The target is the probable zinc-binding domain-containing protein from Leeia, possibly one domain of it.

Target sequence: MPRTKPLSTVPANWCEASQRLVSAAGTRHYTDRPYTCWRCKVACVFTAADQRYTYEVKKASIDQDRLLCRPCWQRRNAILLALGECQARWNAQRTSLRQDPAFLSTWLALLDEKDQYIPYRRDTAKKSMLCKLLNPPLHAPPPPD

The binder is a minibinder of 63 residues.

Starting binder sequence: EFDWIASVRNDPRLMSRPEIRRIFEQMARDDARLAGFSPEQAARARPNRRRLKERLIELLRAQ

The two are predicted to dock like this:
Amino acid sequence: MPRTKPLSTVPANWCEASQRLVSAAGTRHYTDRPYTCWRCKVACVFTAADQRYTYEVKKASIDQDRLLCRPCWQRRNAILLALGECQARWNAQRTSLRQDPAFLSTWLALLDEKDQYIPYRRDTAKKSMLCKLLNPPLHAPPPPD
Amino acid sequence: EFDWIASVRNDPRLMSRPEIRRIFEQMARDDARLAGFSPEQAARARPNRRRLKERLIELLRAQ
């Protein structure tokens, strides 16, 4: 396991709000912070170098931590972009897309996958709407062709 | 860029849960009192913040 040296902080580089937080109190060094990826459960490290970049360059709040490994974080971002496209198409073409099972099933699958990455923000109402459109209460789903 | 704590704090459905709201209220109280902490309180402040964030994660997983 590679050993990472502590890195000195430069609090003047933090965003203004961070300087007033308990997490700032006496924080003179970043040290590696182990965590487990929320989605795939692999062991990860939020390295001191990544913390310096996150807090001093990106100006994220010093209270921000990581919940996902990098590959899962990248997939999370891709899912969110795809969901945004689904929402935009829905807003523009709702009448036709309500009758498009390929679109509806793709959107529902993306929402189900998103819950593996962001489980605290479940879109239950939207998933229920999509399920109802795919499986109308009085009918079986139509045959594929 | 993504700040999951801010995302939770800005979500009215999550903030309507008293156990989640209490964690953010405690974090805010601790931040407001930071300048008045004794040396012993200051030495415990970061570990206490870490425990509050871990508790928040546990509550979010339980839903």

Every structure and every effect on binding described here is computed; none of it has been measured at the bench.

p.Glu1Gln, p.Ile5Arg, p.Arg46His and p.Lys53Glu / the target: unfavorable, and predicted to be so by a wide margin. The parent, here the starting binder, is kept. In it, Glu1 in the N-terminal loop pairs with the target's Lys58 and rests on Trp73, while Ile5 in helix 1 lies against Asp63. In helix 4, Arg46 contacts Ser23 and hydrogen-bonds to the backbone of Ala25 and Gly26, and Lys53 forms salt bridges with Asp63 and Asp65. The mutant has no reliable modelled placement, so its new contacts can't be read. One likely problem is Glu53, which would bring a negative charge towards two target acids, but the four mutations aren't separated.

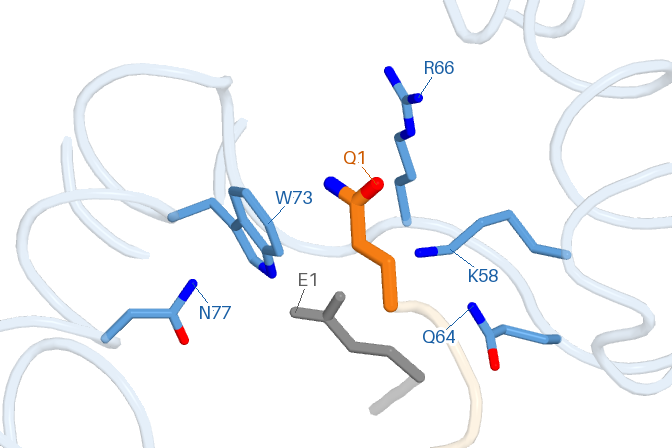
Close-up of p.Glu1Gln, with the mutant laid onto the parent's pose: old side chain gray, new one orange, and the target's Lys58, Gln64, Arg66, Trp73 and Asn77 blue. Only one of the repeated predictions is pictured each time, with dashes for its possible hydrogen bonds; the description keeps to bonds found in a majority of the models.

Assessed p.Leu14Met, p.Asp31Phe and p.Arg49Ser; the binder is predicted to underperform the parent by a large margin, so the parent stays. Leu14, in helix 2, sits on the target's Tyr120. Asp31, in helix 3, touches Leu21 and hydrogen-bonds to the backbone of Val22. Arg49, in helix 4, covers Val22 and forms a salt bridge with Asp63. Again the model gives no trustworthy pose for the mutant. A plausible contribution comes from Ser49, which is short and uncharged and can't replace arginine's salt bridge.

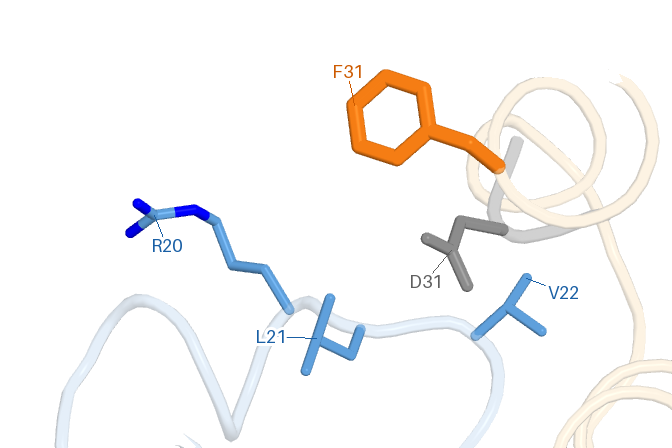
Close-up of p.Asp31Phe with the target's Arg20, Leu21 and Val22.

With p.Glu1Gln, p.Met27Gln and p.Phe37Val, binding is predicted to come out weaker than for the parent, a plain loss, and the parent is retained. Gln1 still rests on the target's Trp73 but no longer pairs with Lys58. Residue 27, in helix 3, goes from grazing Asp63 to no steady contact, and residue 37, in the loop after it, has none either way. Elsewhere, Leu34 gains Ser23, Pro39 gains Ala25, and Glu40 forms a salt bridge with Arg28. Against that, Ile5 leaves Asp63, and Asp31 loses both Leu21 and its hydrogen bond to the Val22 backbone. The loss of that polar anchor at Asp31 may outweigh the gains, though which mutation causes it is unclear.

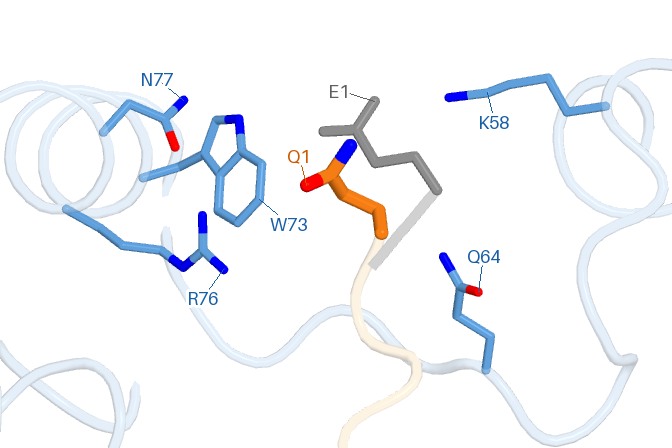
Close-up of p.Glu1Gln with the target's Lys58, Gln64, Trp73, Arg76 and Asn77.

The p.Phe2Tyr, p.Trp4Leu and p.Arg61Lys variant is expected to show far weaker binding than the parent, which therefore remains in place. Phe2, in the N-terminal loop, only grazes the target's Gln64 and Arg76; with Tyr2, the binder's own backbone at that position hydrogen-bonds to Gln64. Trp4, in helix 1, sits on Leu67, whereas Leu4 turns up against Tyr120. Lys61, in helix 4, behaves like the arginine before it, lying on Trp38 with Lys41 uncomfortably near. Val8 loses Tyr120 and Asp31 loses its contacts with Leu21 and Val22, despite new contacts from Ala43 to Gly26 and from Arg49 to Leu21. Leucine is smaller than tryptophan, which may be why the Leu67 contact isn't kept.

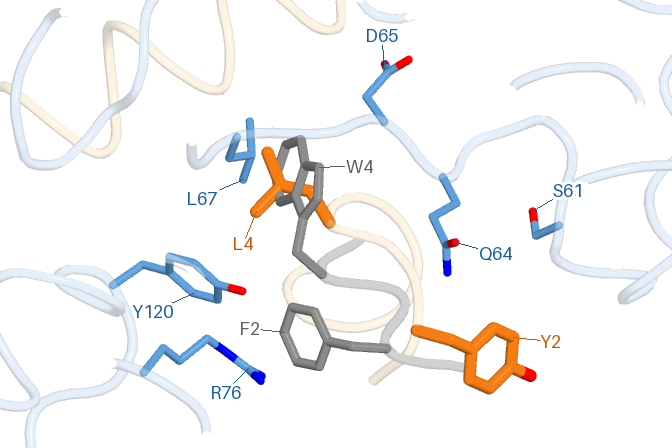
Close-up of p.Phe2Tyr and p.Trp4Leu with the target's Ser61, Gln64, Asp65, Leu67, Arg76 and Tyr120.

p.Trp4Ser, p.Ala6Lys and p.Arg46Phe / the target: unfavorable, again by a large predicted margin. The parent doesn't change. Ser4 contacts the target's Gln64 rather than Leu67, and residue 6, also in helix 1, has no steady contact before or after. Phe46 lies on Val22 but gives up Ser23 and arginine's hydrogen bonds to the backbone of Ala25 and Gly26. The whole binder shifts in its modelled pose. Asp11 gains a salt bridge with Arg121, Lys53 now also lies against Asp63, and Arg61 moves away from the like-charged Lys41. These gains don't rescue the mutant, perhaps because a small, polar serine can't supply tryptophan's broad nonpolar surface.

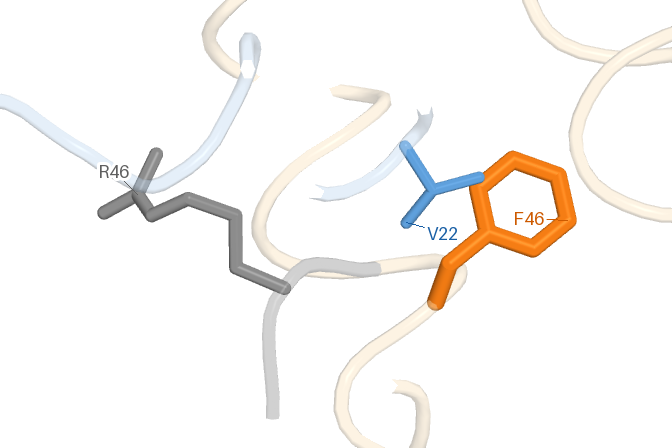
Close-up of p.Arg46Phe, with the old binder laid onto the new pose and the target's Val22 shown.

Assessed p.Ile5Asp, p.Leu34Phe and p.Leu60Phe; the binder is predicted to perform about like the parent, and the parent is kept. Asp5 loses isoleucine's contact with the target's Asp63 and just grazes Gln64. Phe34, in helix 3, keeps Val22 but drops Leu21 and Ala25. Phe60, near the end of helix 4, holds Tyr120 and adds Trp38. Asp11 also pairs with Arg121, Ala43 reaches Ala25, and Arg46 reaches Val22. The larger aromatic ring at 60 may help to offset what is lost elsewhere, but the mutations come as a set.

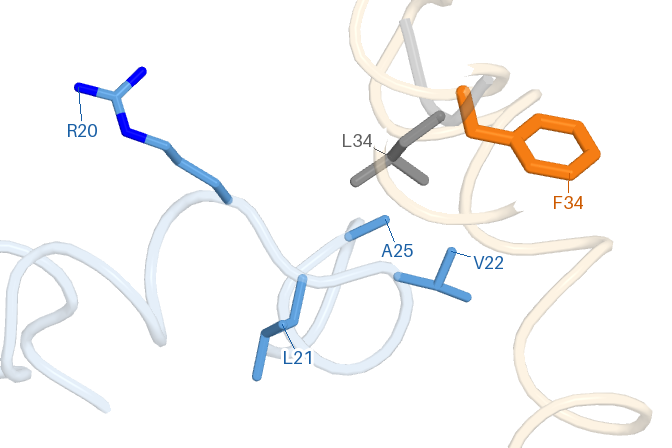
Close-up of p.Leu34Phe with the target's Arg20, Leu21, Val22 and Ala25.

With p.Glu1Gly, p.Asp3Glu, p.Lys53Arg and p.Leu60Met, binding is predicted to come out about equal to the parent's, so the parent carries on. Gly1 loses the salt bridge with the target's Lys58 and merely brushes its surroundings. Glu3, in the same loop, has a looser hold on Gln64 than Asp3 does. Arg53 keeps the salt bridges with Asp63 and Asp65 and adds a hydrogen bond to Ser23, though it remains close to the like-charged Arg33. Met60 touches both Trp38 and Tyr120, and Asp11 gains a salt bridge with Arg121. Arginine keeps lysine's positive charge, which probably explains why the acidic pair is still satisfied.

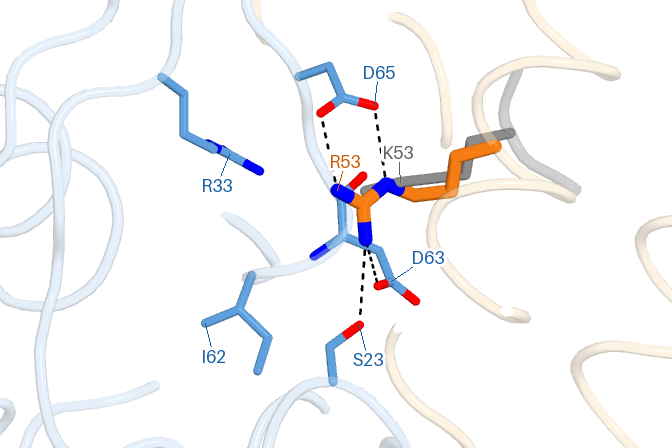
Close-up of p.Lys53Arg with the target's Ser23, Arg33, Ile62, Asp63 and Asp65.

The p.Ser7Met, p.Ala45Val, p.Arg46Thr and p.Leu60Tyr variant is expected to show far weaker binding than the parent, which is not replaced. Two contacts grow: Met7, in helix 1, settles on the target's Tyr120, and Val45, in helix 4, on Val22. Two shrink: Thr46 only skims Val22 and Gly26, and Tyr60 only skims Trp38, Pro119 and Tyr120. Val8 also lets go of Tyr120. Threonine is much shorter than arginine, so it may simply fail to replace the contacts around Ser23, Ala25 and Gly26; still, the other mutations may share the blame.

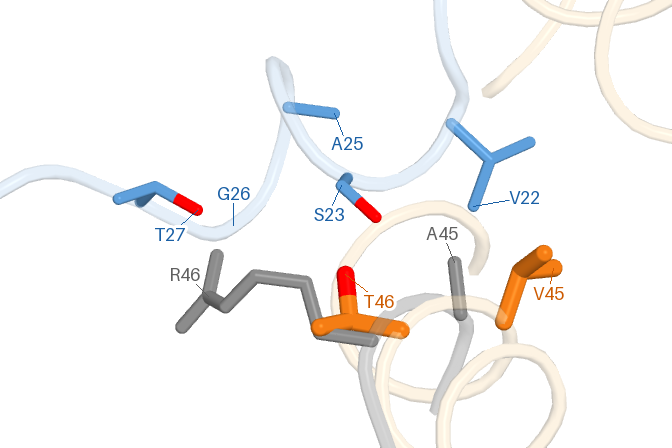
Close-up of p.Arg46Thr and p.Ala45Val with the target's Val22, Ser23, Ala25, Gly26 and Thr27.

p.Met27Lys, p.Phe37Asn and p.Ala45Val / the target: unfavorable, by a large margin in the prediction. The parent stands. Here the parent's contacts offer little guidance: Met27 grazes the target's Asp63, Ala45 grazes Val22, and Phe37 has no steady contact. The mutant has no dependable modelled pose, so there is nothing new to compare. The contacts do not explain a loss of this size.

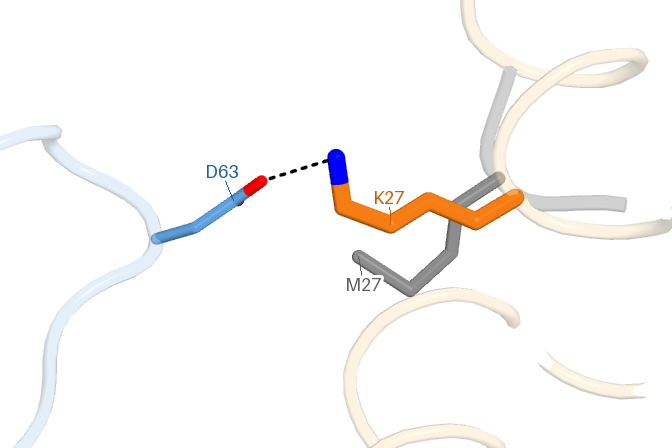
Close-up of p.Met27Lys with the target's Asp63.

Assessed p.Phe2Gln, p.Leu34Val and p.Arg50Gln; the binder is predicted to outperform the parent, a plain gain, and all three mutations are carried forward in a new parent. Gln2 lies on the target's Arg66 and Trp73, and its side chain hydrogen-bonds to the backbone of Leu67 and Leu68, where Phe2 had only grazed Gln64 and Arg76. Val34 keeps Val22 but not Leu21 or Ala25. Residue 50, in helix 4, goes from no steady contact to grazing Arg33 and Asp65, and Lys53 now also lies against Asp63. The likeliest help is Gln2, since its polar side chain can form hydrogen bonds that phenylalanine's can't; even so, the mutations aren't tested apart.

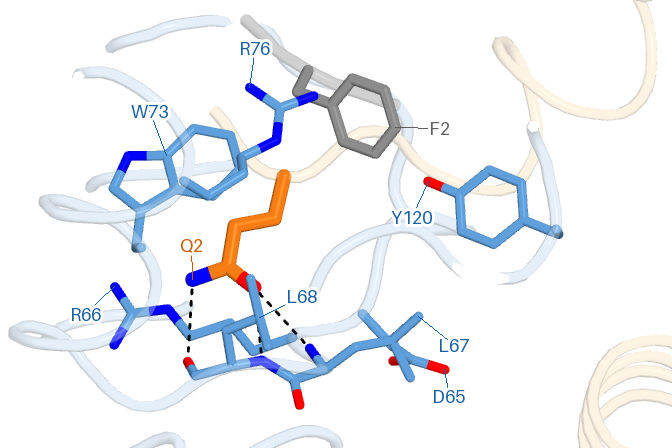
Close-up of p.Phe2Gln with the target's Asp65, Arg66, Leu67, Leu68, Trp73, Arg76 and Tyr120.

With p.Gln2Leu, p.Asp30Ser, p.Phe37Tyr and p.Gln50Ala, binding is predicted to come out weaker than for the parent, a plain loss, and the parent with Gln2 is kept. Leu2 only grazes the target's Gln64, Asp65 and Trp73. Ser30, in helix 3, grazes Val22 just as Asp30 does, while Tyr37 and Ala50 lose the faint contacts of their predecessors. Ser7 gains a hydrogen bond to Arg121 and Ala43 gains Ala25, but Lys53 loses its salt bridge with Asp63. Leucine's side chain can't form hydrogen bonds, which plausibly accounts for part of the loss.

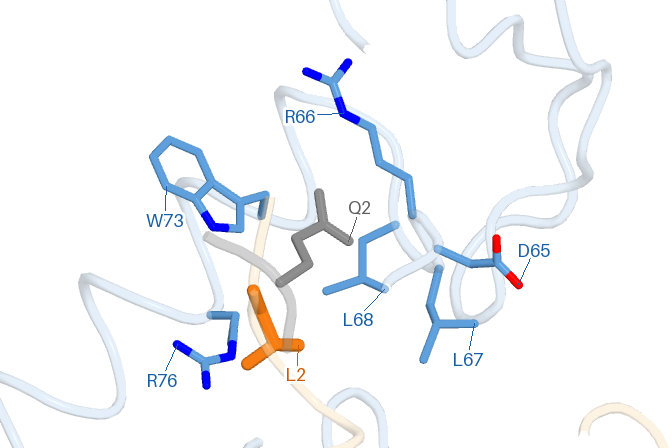
Close-up of p.Gln2Leu with the target's Asp65, Arg66, Leu67, Leu68, Trp73 and Arg76.

The p.Glu1Asp, p.Ser7Gly, p.Arg13Glu and p.Pro47Ala variant is expected to show stronger binding than the parent, by a plain margin, and it becomes the new parent. The contacts are mixed. Asp1 loses the salt bridge and only grazes the target's Lys58, Gln64 and Trp73. Gly7 still skims Tyr120, and residue 47, in helix 4, has no steady contact before or after. Asp11, in the loop after helix 1, gains Tyr120 and a hydrogen bond to the backbone of Arg121. Leu60 exchanges Tyr120 for Pro119, and Ile57 leaves Leu67. Arg13, in helix 2, had grazed Arg122, and Glu13 has no steady contact; removing that like charge may help, but the contacts don't settle the matter.

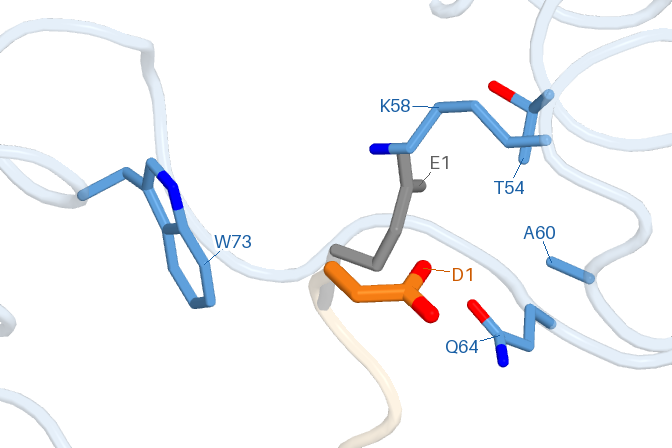
Close-up of p.Glu1Asp with the target's Thr54, Lys58, Ala60, Gln64 and Trp73.

p.Gly36Ser, p.Pro39Glu and p.Asn48Arg / the target: no effect to speak of in the prediction. The parent stays as it is. Residue 36 ends helix 3, residue 39 begins helix 4, and residue 48 lies further along helix 4. None has a steady contact with the target, before or after. With no contact to gain or lose, a neutral result is what one would expect.

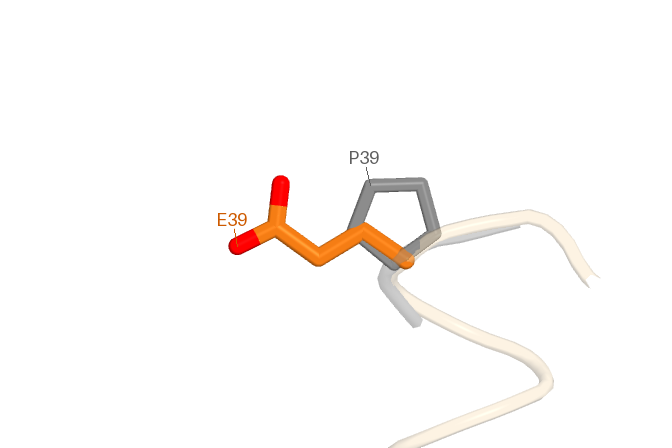
Close-up of p.Pro39Glu, with no target residue close enough to be drawn.

Assessed p.Asp30Asn, p.Lys53Glu and p.Ile57Glu; the binder is predicted to underperform the parent by a large margin, and the parent is kept. Asp30 only grazes the target's Val22. Lys53 forms salt bridges with Asp63 and Asp65, and Ile57, one turn further along helix 4, lies on Trp38. The mutant has no reliable modelled placement. As with the earlier mutant carrying Glu53, a negative charge facing two acids is a reasonable suspect, though Glu57 also replaces a nonpolar side chain on an aromatic one.

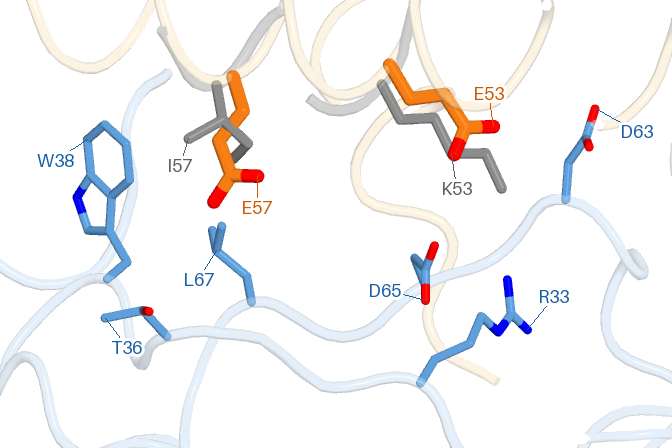
Close-up of p.Lys53Glu and p.Ile57Glu, with the mutant laid onto the parent's pose and the target's Arg33, Thr36, Trp38, Asp63, Asp65 and Leu67 shown.

With p.Pro39Glu, p.Ala42Val and p.Arg46Phe, binding is predicted to come out stronger than for the parent, a plain gain, and the mutant becomes the new parent. Glu39 still has no steady contact. Val42, in helix 4, stays on the target's Ala25. Phe46 lies on Ser23 and Gly26, giving up Val22 and arginine's hydrogen bond to the Ala25 backbone. Asp1 regains a salt bridge with Lys58. The added nonpolar bulk at 42 and 46 may suit this patch of small residues. Phe46 also appeared in a mutant predicted to be much weaker, but there it came with the loss of Trp4.

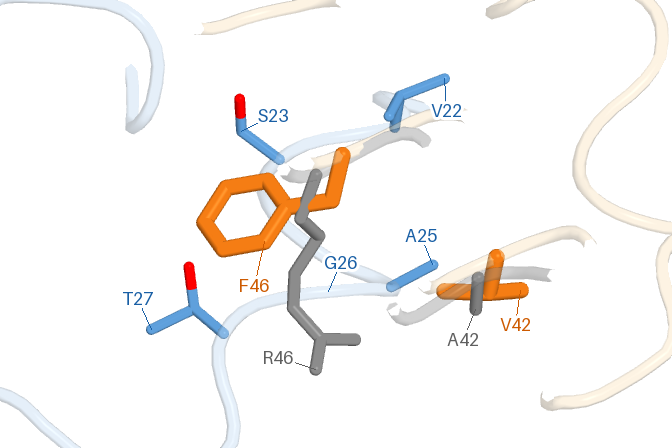
Close-up of p.Arg46Phe and p.Ala42Val with the target's Val22, Ser23, Ala25, Gly26 and Thr27.

The p.Trp4Lys, p.Phe46Val, p.Lys53His and p.Arg61Leu variant is expected to show far weaker binding than the parent, which remains. All four positions are in contact in the parent. Trp4 lies on the target's Leu67 and hydrogen-bonds to the backbone of Asp65, Phe46 covers Ser23 and Gly26, Lys53 pairs with Asp63 and Asp65, and Arg61 lies on Trp38. The model finds no confident placement for the mutant. Histidine usually carries less positive charge than lysine, so it is probably a poorer partner for the two acids, but that is only one of four changes.

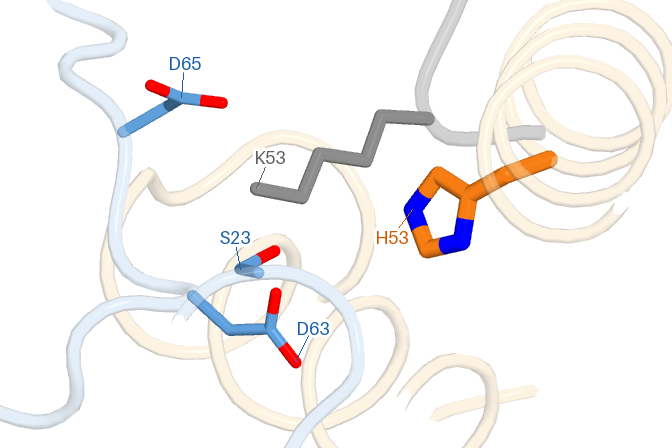
Close-up of p.Lys53His, with the mutant laid onto the parent's pose and the target's Ser23, Asp63 and Asp65 shown.

p.Asp31Phe, p.Arg49Gln and p.Gln63Asp / the target: unfavorable, by a large predicted margin. The parent is kept. Phe31 stays on the target's Leu21 but loses the hydrogen bond to the Val22 backbone. Gln49 has no steady contact, so both Val22 and the salt bridge with the target's Asp63 are lost. At the binder's C-terminal end, its own new Asp63 loses glutamine's hydrogen bond to the Pro119 backbone. Ala45 and Phe46 also lose their contacts, while Trp4 gains Asp65 and Arg66. Glutamine is polar but uncharged, so it can't restore the salt bridge, a likely part of the loss.

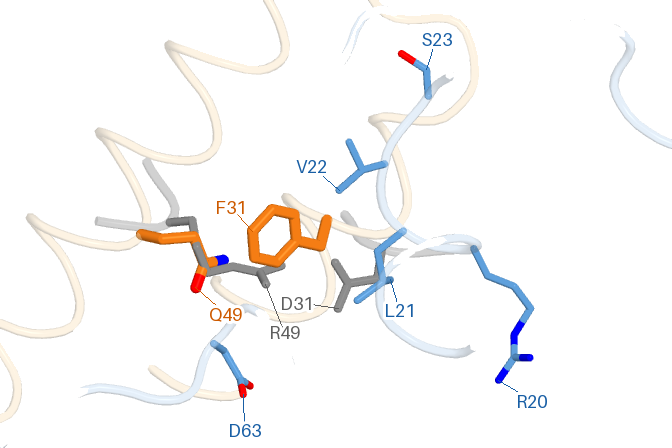
Close-up of p.Asp31Phe and p.Arg49Gln with the target's Arg20, Leu21, Val22, Ser23 and Asp63.

Assessed p.Gly7Asn, p.Asp31Lys, p.Ala45Ser and p.Phe46Leu; the binder is predicted to underperform the parent by a large margin, and the parent is retained. Asn7 gains contact and a hydrogen bond with the target's Tyr120, and Glu39 pairs with Arg28. Yet Lys31 keeps only Leu21, Ser45 moves from Val22 to Ser23, and Leu46 merely grazes Ser23, Gly26 and Thr27. Arg49 leaves Val22, and Lys53 loses its salt bridge with Asp63. Leucine lacks phenylalanine's flat aromatic ring, which may be why position 46 loosens, but the damage is spread too widely to assign to one mutation.

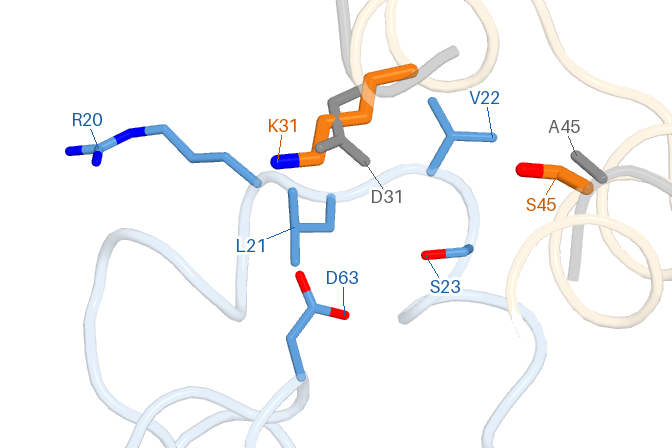
Close-up of p.Asp31Lys and p.Ala45Ser with the target's Arg20, Leu21, Val22, Ser23 and Asp63.

With p.Asp3Leu, p.Val42Lys and p.Arg49Leu, binding is predicted to come out much weaker than for the parent, and the parent is unchanged. Leu3 holds the target's Gln64 and adds Ala60, and Lys42 still touches Ala25. Leu49 covers Val22 and Ser23 but has no salt bridge with Asp63, and Lys53 loses its contact and salt bridge with that same acid. More nonpolar contact evidently doesn't compensate here; the missing positive charge at 49 is a likely reason.

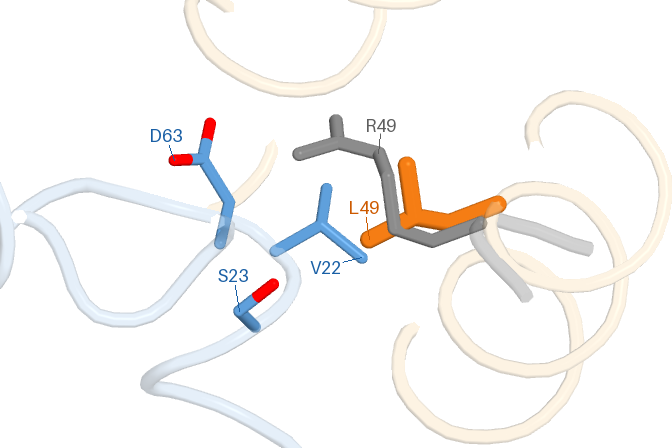
Close-up of p.Arg49Leu with the target's Val22, Ser23 and Asp63.

The best design overall is the parent that carries p.Pro39Glu, p.Ala42Val and p.Arg46Phe on top of the two earlier sets of gains. It is predicted to bind far better than the starting binder.

Final binder sequence: DQDWIAGVRNDPELMSRPEIRRIFEQMARDDARVAGFSEEQVARAFANRQRLKERLIELLRAQ

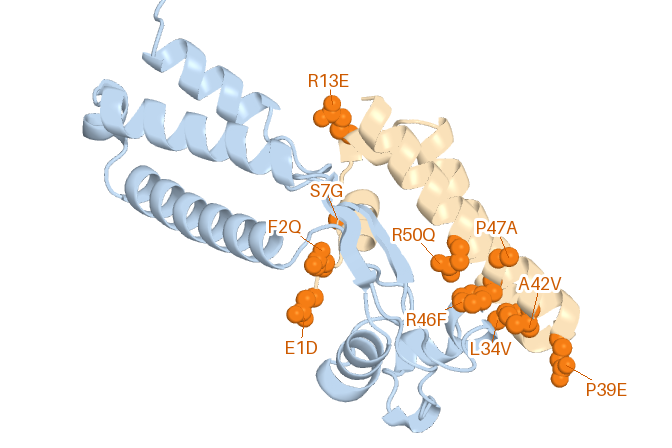
The whole final complex, with the target pale blue, the binder pale orange, and the side chains that differ from the start shown as orange spheres.

What does this target want from a binder? The predictions favor positive charge where helix 4 meets the target's Asp63 and Asp65. Position 49 appears to need arginine: serine, glutamine and leucine all appear in mutants predicted to be much weaker. Position 53 favors lysine and seems to tolerate arginine, while glutamate and histidine appear only in large predicted losses. At position 4, they favor a tryptophan against Leu67, as leucine, serine and lysine all accompany large losses. At position 31, aspartate, which hydrogen-bonds to the Val22 backbone, is the safe choice over phenylalanine or lysine. All these replacements came in groups, so the evidence is consistent rather than clean.

At position 2, a polar side chain that reaches the backbone of Leu67 and Leu68 is favored, and glutamine does this. Around Ser23, Ala25 and Gly26, phenylalanine at 46 and valine at 42 belong to the best design, though neither is tested alone. Alanine at 45 is best left in place, since valine and serine there appear only in mutants predicted to be much weaker. Other positions look more forgiving: 34 accepts valine and perhaps phenylalanine, 60 accepts phenylalanine or methionine near Trp38 and Tyr120, and the salt bridge from residue 1 to Lys58 seems useful but not essential. The predictions advise against negative charge at 53, against giving up the charge at 49 for more nonpolar contact, and against judging a mutation by the number of contacts it gains.